# Reshaping a nanobody against an Amphi-Trp domain protein

The target was an Amphi-Trp domain-containing protein from Pseudonocardiaceae, possibly just one domain of it.

Target sequence: MTEQEFAMLVHEVAHEEAPRLFAIVEEYGEQESVRVAGYGVAFEDRAEVSSVEGGFHLSSQSAENARTLFELSSRSAGTRRAHVVWLDGAGSGVAG

The site combined a strand, Phe56 to Ser60, its flanking loop residues Gly55 and Gln61, and a helical surface bearing Asn65, Thr68, Leu69, Leu72, Ser73 and Ser74. The binder was a 121-residue nanobody, numbered sequentially rather than by an antibody scheme.

Starting design: EVQLVESGGGLVQAGGSLRLSCAASGRTSSIFSMGWFRQAPGKERTFVARIVPDFDATYYADSVKGRFTISRDNAKNTVYLQMNSLKPEDTAIYYCAADRGLSIGLEWDYWGQGTQVTVSS

Predicted complex (target, then binder):
Amino acid sequence: MTEQEFAMLVHEVAHEEAPRLFAIVEEYGEQESVRVAGYGVAFEDRAEVSSVEGGFHLSSQSAENARTLFELSSRSAGTRRAHVVWLDGAGSGVAG
Amino acid sequence: EVQLVESGGGLVQAGGSLRLSCAASGRTSSIFSMGWFRQAPGKERTFVARIVPDFDATYYADSVKGRFTISRDNAKNTVYLQMNSLKPEDTAIYYCAADRGLSIGLEWDYWGQGTQVTVSS
């Protein structure tokens, strides 16, 4: 195996096994403002999220479960809903 | 009502490990999550870790992630904090807490009496 062939293999393995990158975005008011509450990666059986301002890391079963927990915990601060925004992959060179 | 009793604190050398336990009794069906806080002398009480069984979710303060692990028994009445790679700055009174998961705010409804952890250099 050449050095170039091995380098290609390294990149292929990383892409094949990559979790999905996402953000949790909290909406305040009825479409008045938004704020990113956390960034995370979703594997098949778990999601790992780092808070932007809270100084904590959350491990849960899914991005959706993480979204729900962020939404519930921020209701008193005026969060109307929280959204999962997927940041990975096919759209990295394209809008969308 | 819910009562929380911590145990497992003590004196340990830096780099060592301790396992804290928190036993919940009373109306434990009302508990949504349980967690740990700590308070060093002259400092404010700070968040350490939280477990939310219904979501199979765990939270860690950035300062302890990778070193501490929160877990629970199958009955959901006892929560553990495994503390590895302890540092002198981990020295504090550790408090167990539980909440009912009310839809507004994350207020902790029940607190234990605390257990002392002292990490010597």
């Amino acid at each position: 195996m050449t050095e170039q062939e091995f380098a290609m293999l390294v990149h292929e393995v990383a892409h094949e096994e990559a979790p999905r990158l996402f953000a949790i975005v909290e909406e305040y008011g009825e479409q008045e403002s938004v704020r990113v509450a956390g960034y995370g990666v979703a594997f098949e059986d778990r999601a790992e999220v780092s808070s932007v301002e809270g100084g904590f890391h959350l491990s849960s079963q899914s991005a959706e479960n993480a979204r729900t927990l962020f939404e519930l915990s921020s209701r008193s601060a005026g969060t109307r809903r929280a959204h999962v925004v997927w940041l990975d992959g096919a759209g990295s060179g394209v809008a969308g | 009502e819910v009562q929380l009793v911590e145990s497992g604190g003590g004196l340990v050398q830096a780099g060592g490990s301790l396992r804290l336990s928190c036993a919940a009794s009373g109306r434990t069906s009302s508990i949504f999550s349980m967690g740990w806080f700590r308070q060093a002398p002259g400092k404010e009480r700070t968040f350490v870790a939280r477990i939310v069984p219904d979501f199979d979710a765990t939270y860690y303060a950035d300062s302890v992630k990778g070193r501490f692990t929160i877990s629970r028994d199958n009955a959901k009445n006892t929560v553990y904090l495994q503390m590895n790679s302890l540092k002198p700055e981990d020295t504090a009174i550790y408090y167990c807490a539980a909440d009912r998961g009310l839809s507004i705010g994350l207020e902790w409804d029940y607190w234990g009496q605390g257990t002392q952890v002292t990490v010597s250099s």

All structures and outcomes here were computed, not measured. Each round made one swap in the binder and compared it with the baseline, the best design up to then.

## Round 1: Phe55Asn

Binder Phe55, in CDR2, lay against target Asn65, Thr68 and Leu69. With Phe55Asn in place, predicted binding was far weaker than for the baseline. No reliable pose emerged, probably because a small amide cannot cover the helix as the ring did.

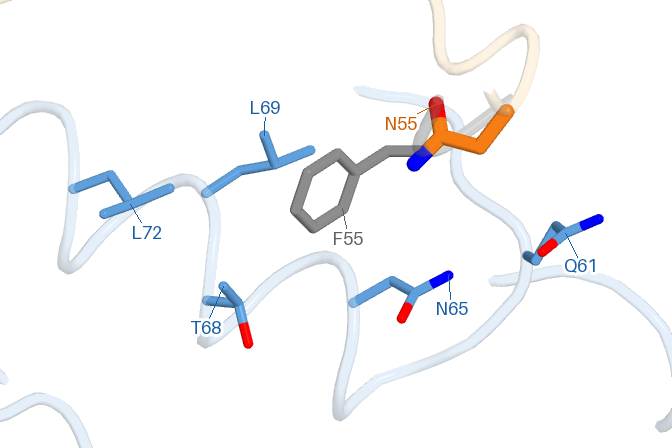
Phe55Asn overlaid on the baseline pose near target Asn65, Thr68 and Leu69, with the old side chain gray, the new one orange and target residues blue. Throughout, dashed lines are the polar contacts of just the one model drawn; the text counts only contacts that most of the models share.

## Round 2: Tyr59Leu

Binder Tyr59, in CDR2, rested on target Phe56 and Leu58. The Tyr59Leu variant's modelled grip was looser than before. Leucine reached both partners, but presumably covered them less well than a flat ring.

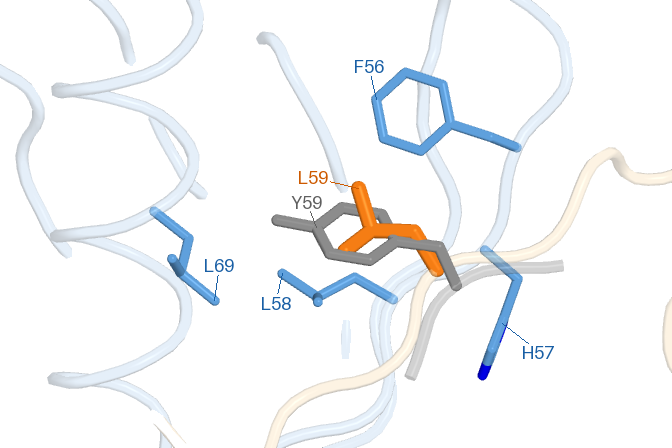
Tyr59Leu with target Phe56 and Leu58.

## Round 3: Ile104Tyr

Binder Ile104, in CDR3, only grazed target Ser76. The predicted effect of Ile104Tyr was to weaken binding sharply. The variant could not be placed confidently, and so marginal a contact does not explain the loss.

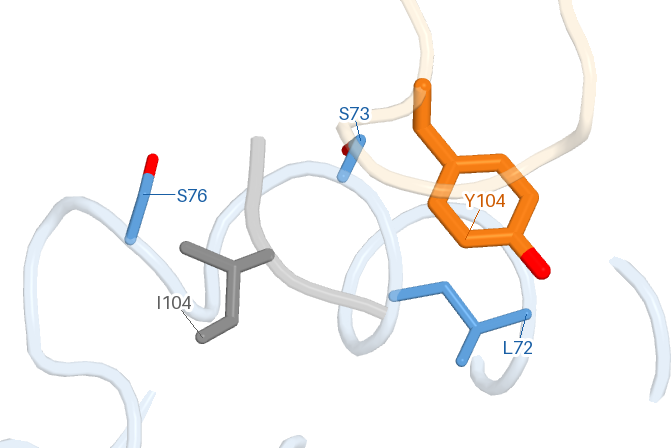
Ile104Tyr overlaid on the baseline pose near target Leu72, Ser73 and Ser76.

## Round 4: Ala57Glu

Binder Ala57, in CDR2, sat against target Ser60. The Ala57Glu variant showed greatly reduced binding in the model. Its pose was uncertain; a long, charged side chain may not fit where a methyl group did.

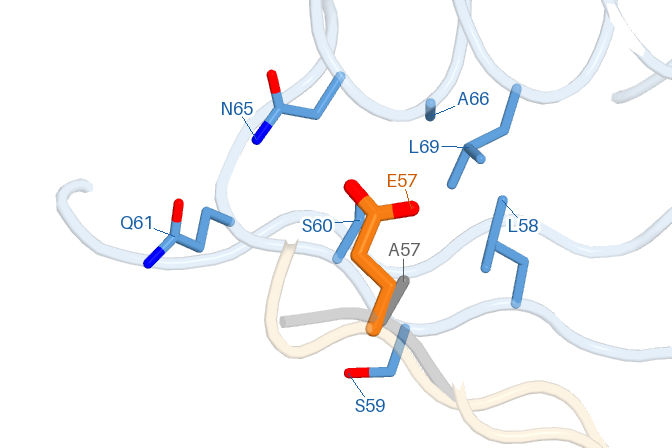
Ala57Glu overlaid on the baseline pose near target Leu58, Ser60 and Asn65.

## Round 5: Tyr59Asn

This swap replaced the binder ring lying on target Phe56 and Leu58 with an amide. Computed against the baseline, Tyr59Asn was strongly negative for binding. No convincing pose remained. Asparagine fared worse than leucine, suggesting that this patch needs nonpolar cover.

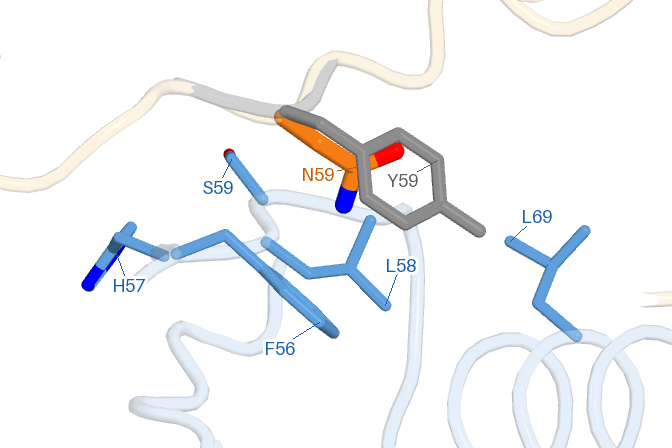
Tyr59Asn overlaid on the baseline pose near target Phe56 and Leu58.

## Round 6: Thr58Asn

Binder Thr58, in CDR2, shared a backbone hydrogen bond with target Ser59. With Thr58Asn in place, predicted binding was weaker, and the pose was unreliable. Asparagine has the same backbone groups, but its poor strand propensity may have unsettled the pairing.

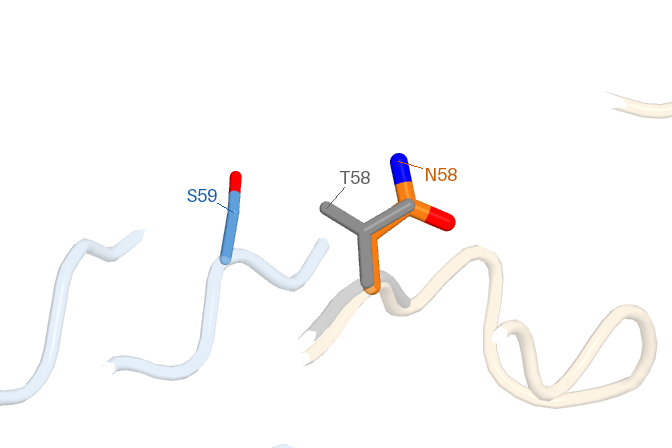
Thr58Asn with target Ser59.

## Round 7: Phe55His

Histidine replaced the binder phenyl ring that met target Asn65, Thr68 and Leu69. The variant's modelled grip was much looser. It found no dependable pose, so a smaller, more polar ring was apparently insufficient.

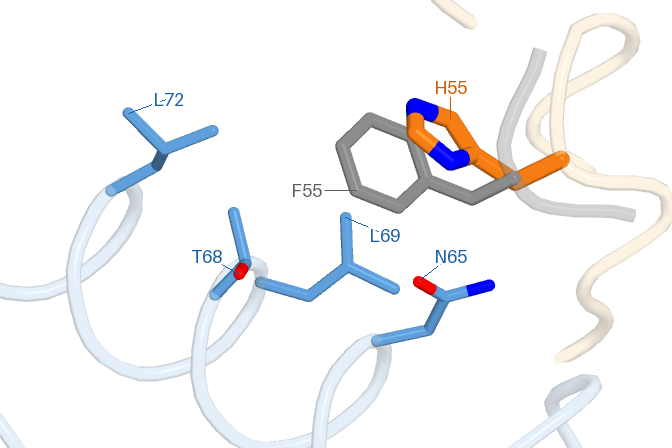
Phe55His overlaid on the baseline pose near target Asn65, Thr68 and Leu69.

## Round 8: Phe55Ala

This swap cut the same binder ring, on the target helix, back to a methyl group. The predicted effect was to weaken binding severely. No pose was trustworthy, suggesting that nonpolar character without bulk was not enough.

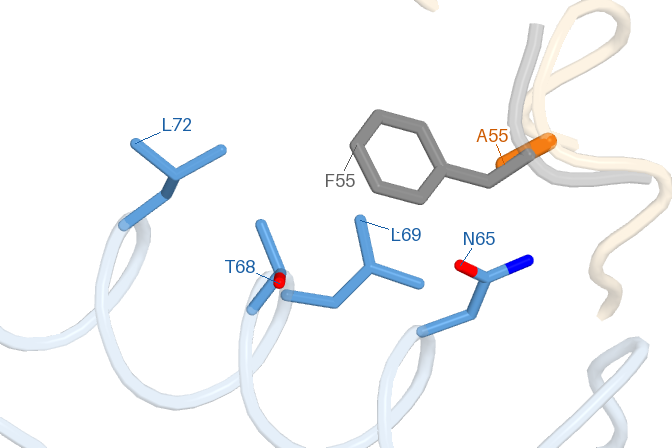
Phe55Ala overlaid on the baseline pose near target Asn65, Thr68 and Leu69.

## Round 9: Ile104Ser

Serine replaced the binder isoleucine that brushed target Ser76. The variant showed far poorer predicted binding and no settled pose. A small residue had now done as badly as a large one, hinting at an effect on loop shape that the contacts did not reveal.

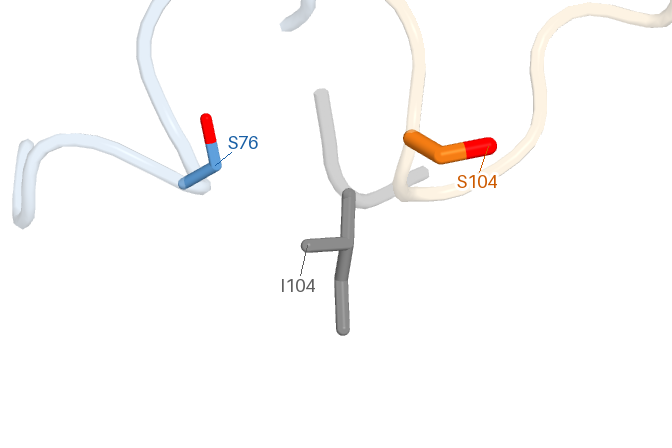
Ile104Ser overlaid on the baseline pose near target Ser76.

## Round 10: Trp108Phe

Binder Trp108, in CDR3, made no persistent target contact. Computed against the baseline, Trp108Phe was roughly neutral for binding. Phenylalanine also stayed clear of the target, which probably explains the tolerance. The starting design remained the baseline.

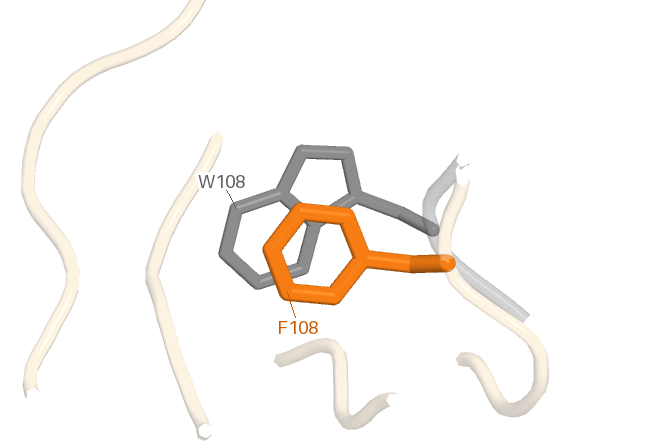
Trp108Phe, with no target residue close enough to draw.

## Round 11: Ile104Glu

Binder Ile104, just within reach of target Ser76, became an acid. With Ile104Glu in place, predicted binding was stronger, and this became the baseline. Glutamate lightly touched target Arg75 and Ser76. Attraction to the arginine could explain an advantage that tyrosine and serine lacked, though no salt bridge was evident.

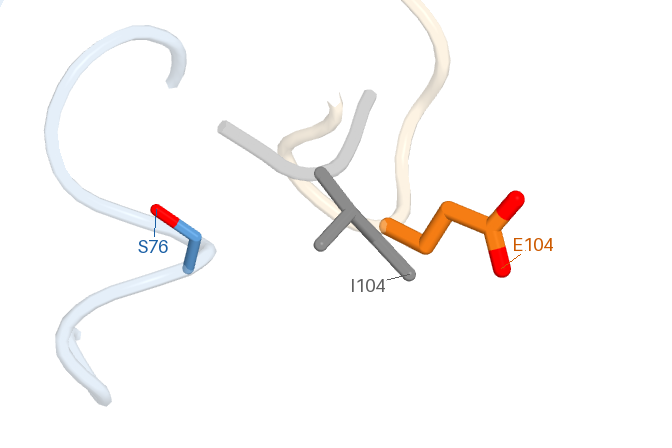
Ile104Glu with target Ser76.

## Round 12: Thr58His

Histidine replaced binder Thr58, whose backbone paired with target Ser59. The variant's modelled grip was tighter, and the swap was carried forward alongside Glu104. The hydrogen bond persisted and the residue gained no partner, so the contacts leave the improvement unexplained. Histidine may support the strand better than either threonine or asparagine.

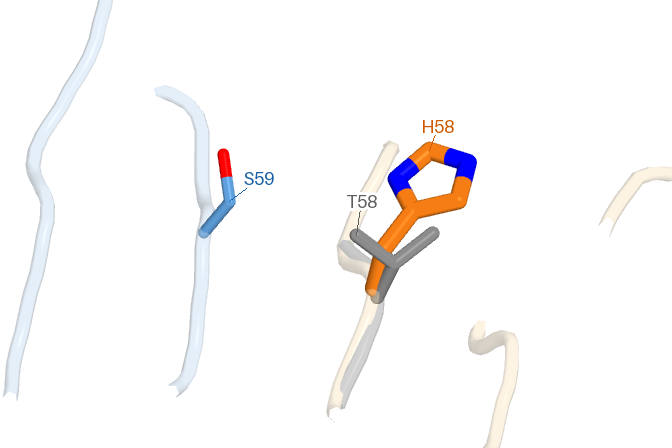
Thr58His with target Ser59.

## Round 13: Glu104Pro

Binder Glu104 skimmed target Arg75 and Ser76. The predicted effect of Glu104Pro was to weaken binding, so glutamate stayed. Proline made only a faint contact with target Leu72. Losing the charge or constraining the loop could each account for this.

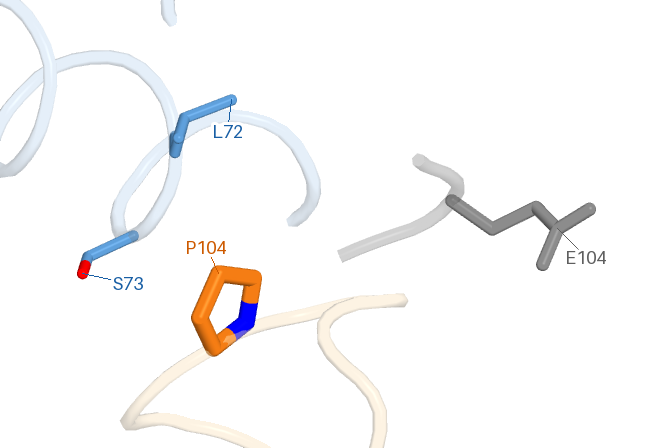
Glu104Pro near target Leu72 and Ser73, with the old binder overlaid on the new pose.

## Round 14: Asp56Leu

Binder Asp56, in CDR2, leaned on target Gln61, though the hydrogen bond they shared in the starting design was no longer seen. The Asp56Leu variant showed essentially unchanged predicted binding and was not adopted. Leucine kept the contact, suggesting that the charge mattered little.

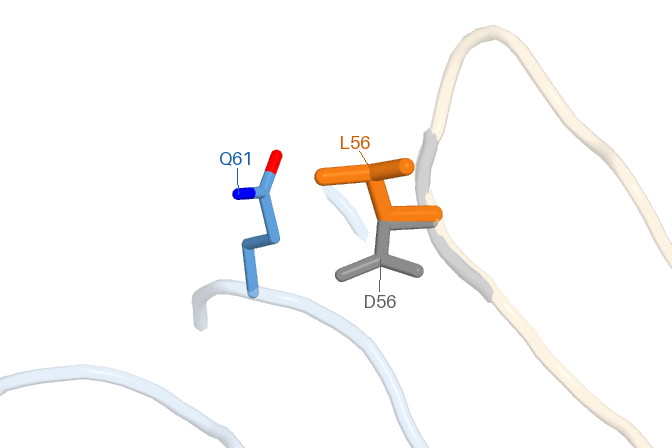
Asp56Leu with target Gln61.

## Round 15: Val52Leu

Binder Val52, in CDR2, touched target Leu69. Computed against the baseline, Val52Leu was strongly negative for binding. No credible pose emerged. Both residues are hydrophobic, so leucine's extra length or different branching was the likely problem.

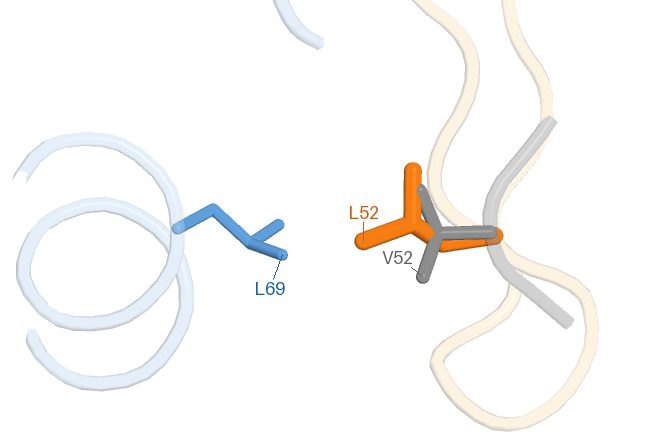
Val52Leu overlaid on the baseline pose near target Leu69.

## Round 16: Phe55Arg

Arginine replaced binder Phe55 on target Asn65, Thr68 and Leu69. With Phe55Arg in place, predicted binding was far weaker, and the pose was unresolved. Size alone seemed inadequate when the side chain was flexible and charged.

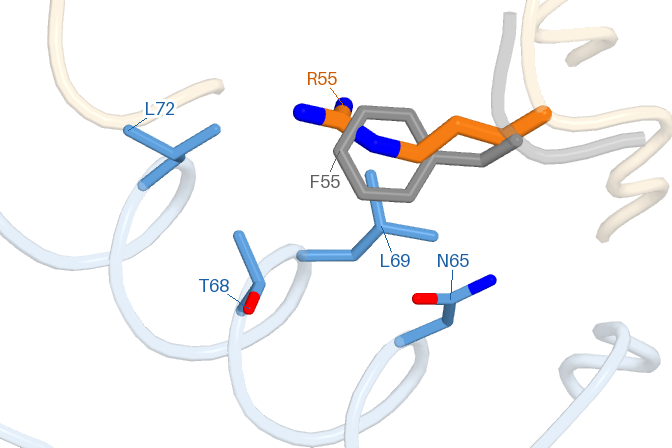
Phe55Arg overlaid on the baseline pose near target Asn65, Thr68 and Leu69.

## Round 17: Arg100Glu

Binder Arg100, in CDR3, had no lasting target contact. The Arg100Glu variant's modelled grip was tighter, and it became the baseline.

Glu100 made no steady contact either, but the interface changed elsewhere. Binder Leu102 settled onto target Leu69, Leu72 and Ser73, while binder Val52 left target Leu69 and binder Leu106 left target Leu72 and Ser73. The charge reversal may have acted indirectly, favoring a CDR3 shape in which one leucine covered this hydrophobic stretch of helix.

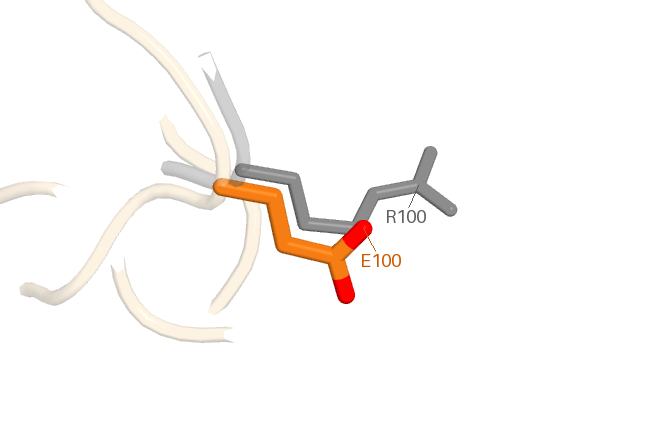
Arg100Glu, with no target residue close enough to draw.

## Round 18: Phe55Tyr

This swap added a hydroxyl to the binder ring on target Asn65, Thr68 and Leu69. Its predicted effect was to leave binding about as it was, and phenylalanine stayed. Tyrosine kept all three partners, suggesting that the six-membered aromatic ring was what mattered.

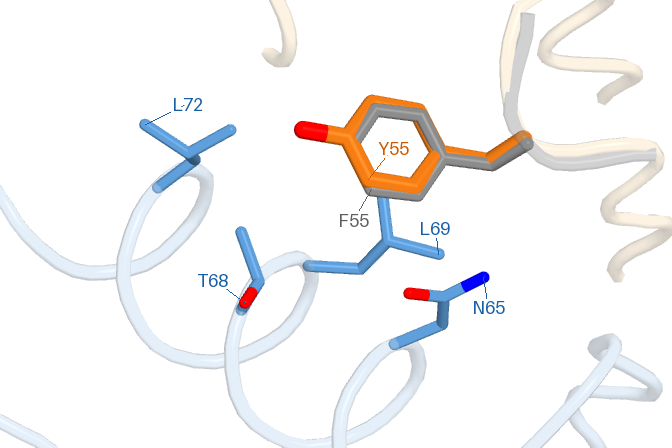
Phe55Tyr with target Asn65, Thr68 and Leu69.

## The resulting design

The best design came from round 17 and carried Thr58His, Arg100Glu and Ile104Glu. Its predicted binding was far stronger than at the start, with a confidently modelled interface in which binder Glu104 now rested on target Ser73.

Final design: EVQLVESGGGLVQAGGSLRLSCAASGRTSSIFSMGWFRQAPGKERTFVARIVPDFDAHYYADSVKGRFTISRDNAKNTVYLQMNSLKPEDTAIYYCAADEGLSEGLEWDYWGQGTQVTVSS

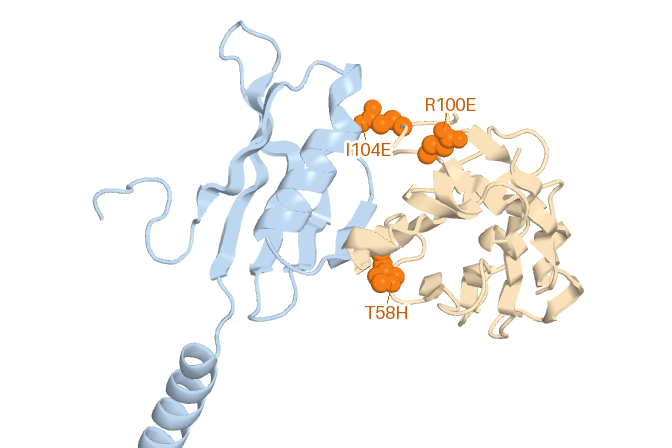
The final complex, with the target pale blue, the binder pale orange and the changed side chains as orange spheres.

## What the target wants from a binder

The predictions favored backbone pairing along the target strand: binder His58 with target Ser59, binder Tyr60 with target His57, and binder Asp62 with target Gly55. Binder Asp62 also lay against target Gly55 and Phe56, and binder Lys65 against target His57, although these framework positions were never varied. At binder position 58, histidine was preferred to threonine, and asparagine was disfavored.

They also favored aromatic cover on either side: phenylalanine or tyrosine at binder position 55 for target Asn65, Thr68 and Leu69, and tyrosine at binder position 59 for target Phe56 and Leu58. In CDR3, they favored glutamate at 100 and 104, with binder Leu102 covering target Leu69, Leu72 and Ser73. Binder positions 56 and 108 each tolerated the one swap tried.

The models argued against small, strongly polar or charged residues at binder position 55, leucine or asparagine at 59, enlarging Val52 to leucine or Ala57 to glutamate, and tyrosine, serine or proline at 104.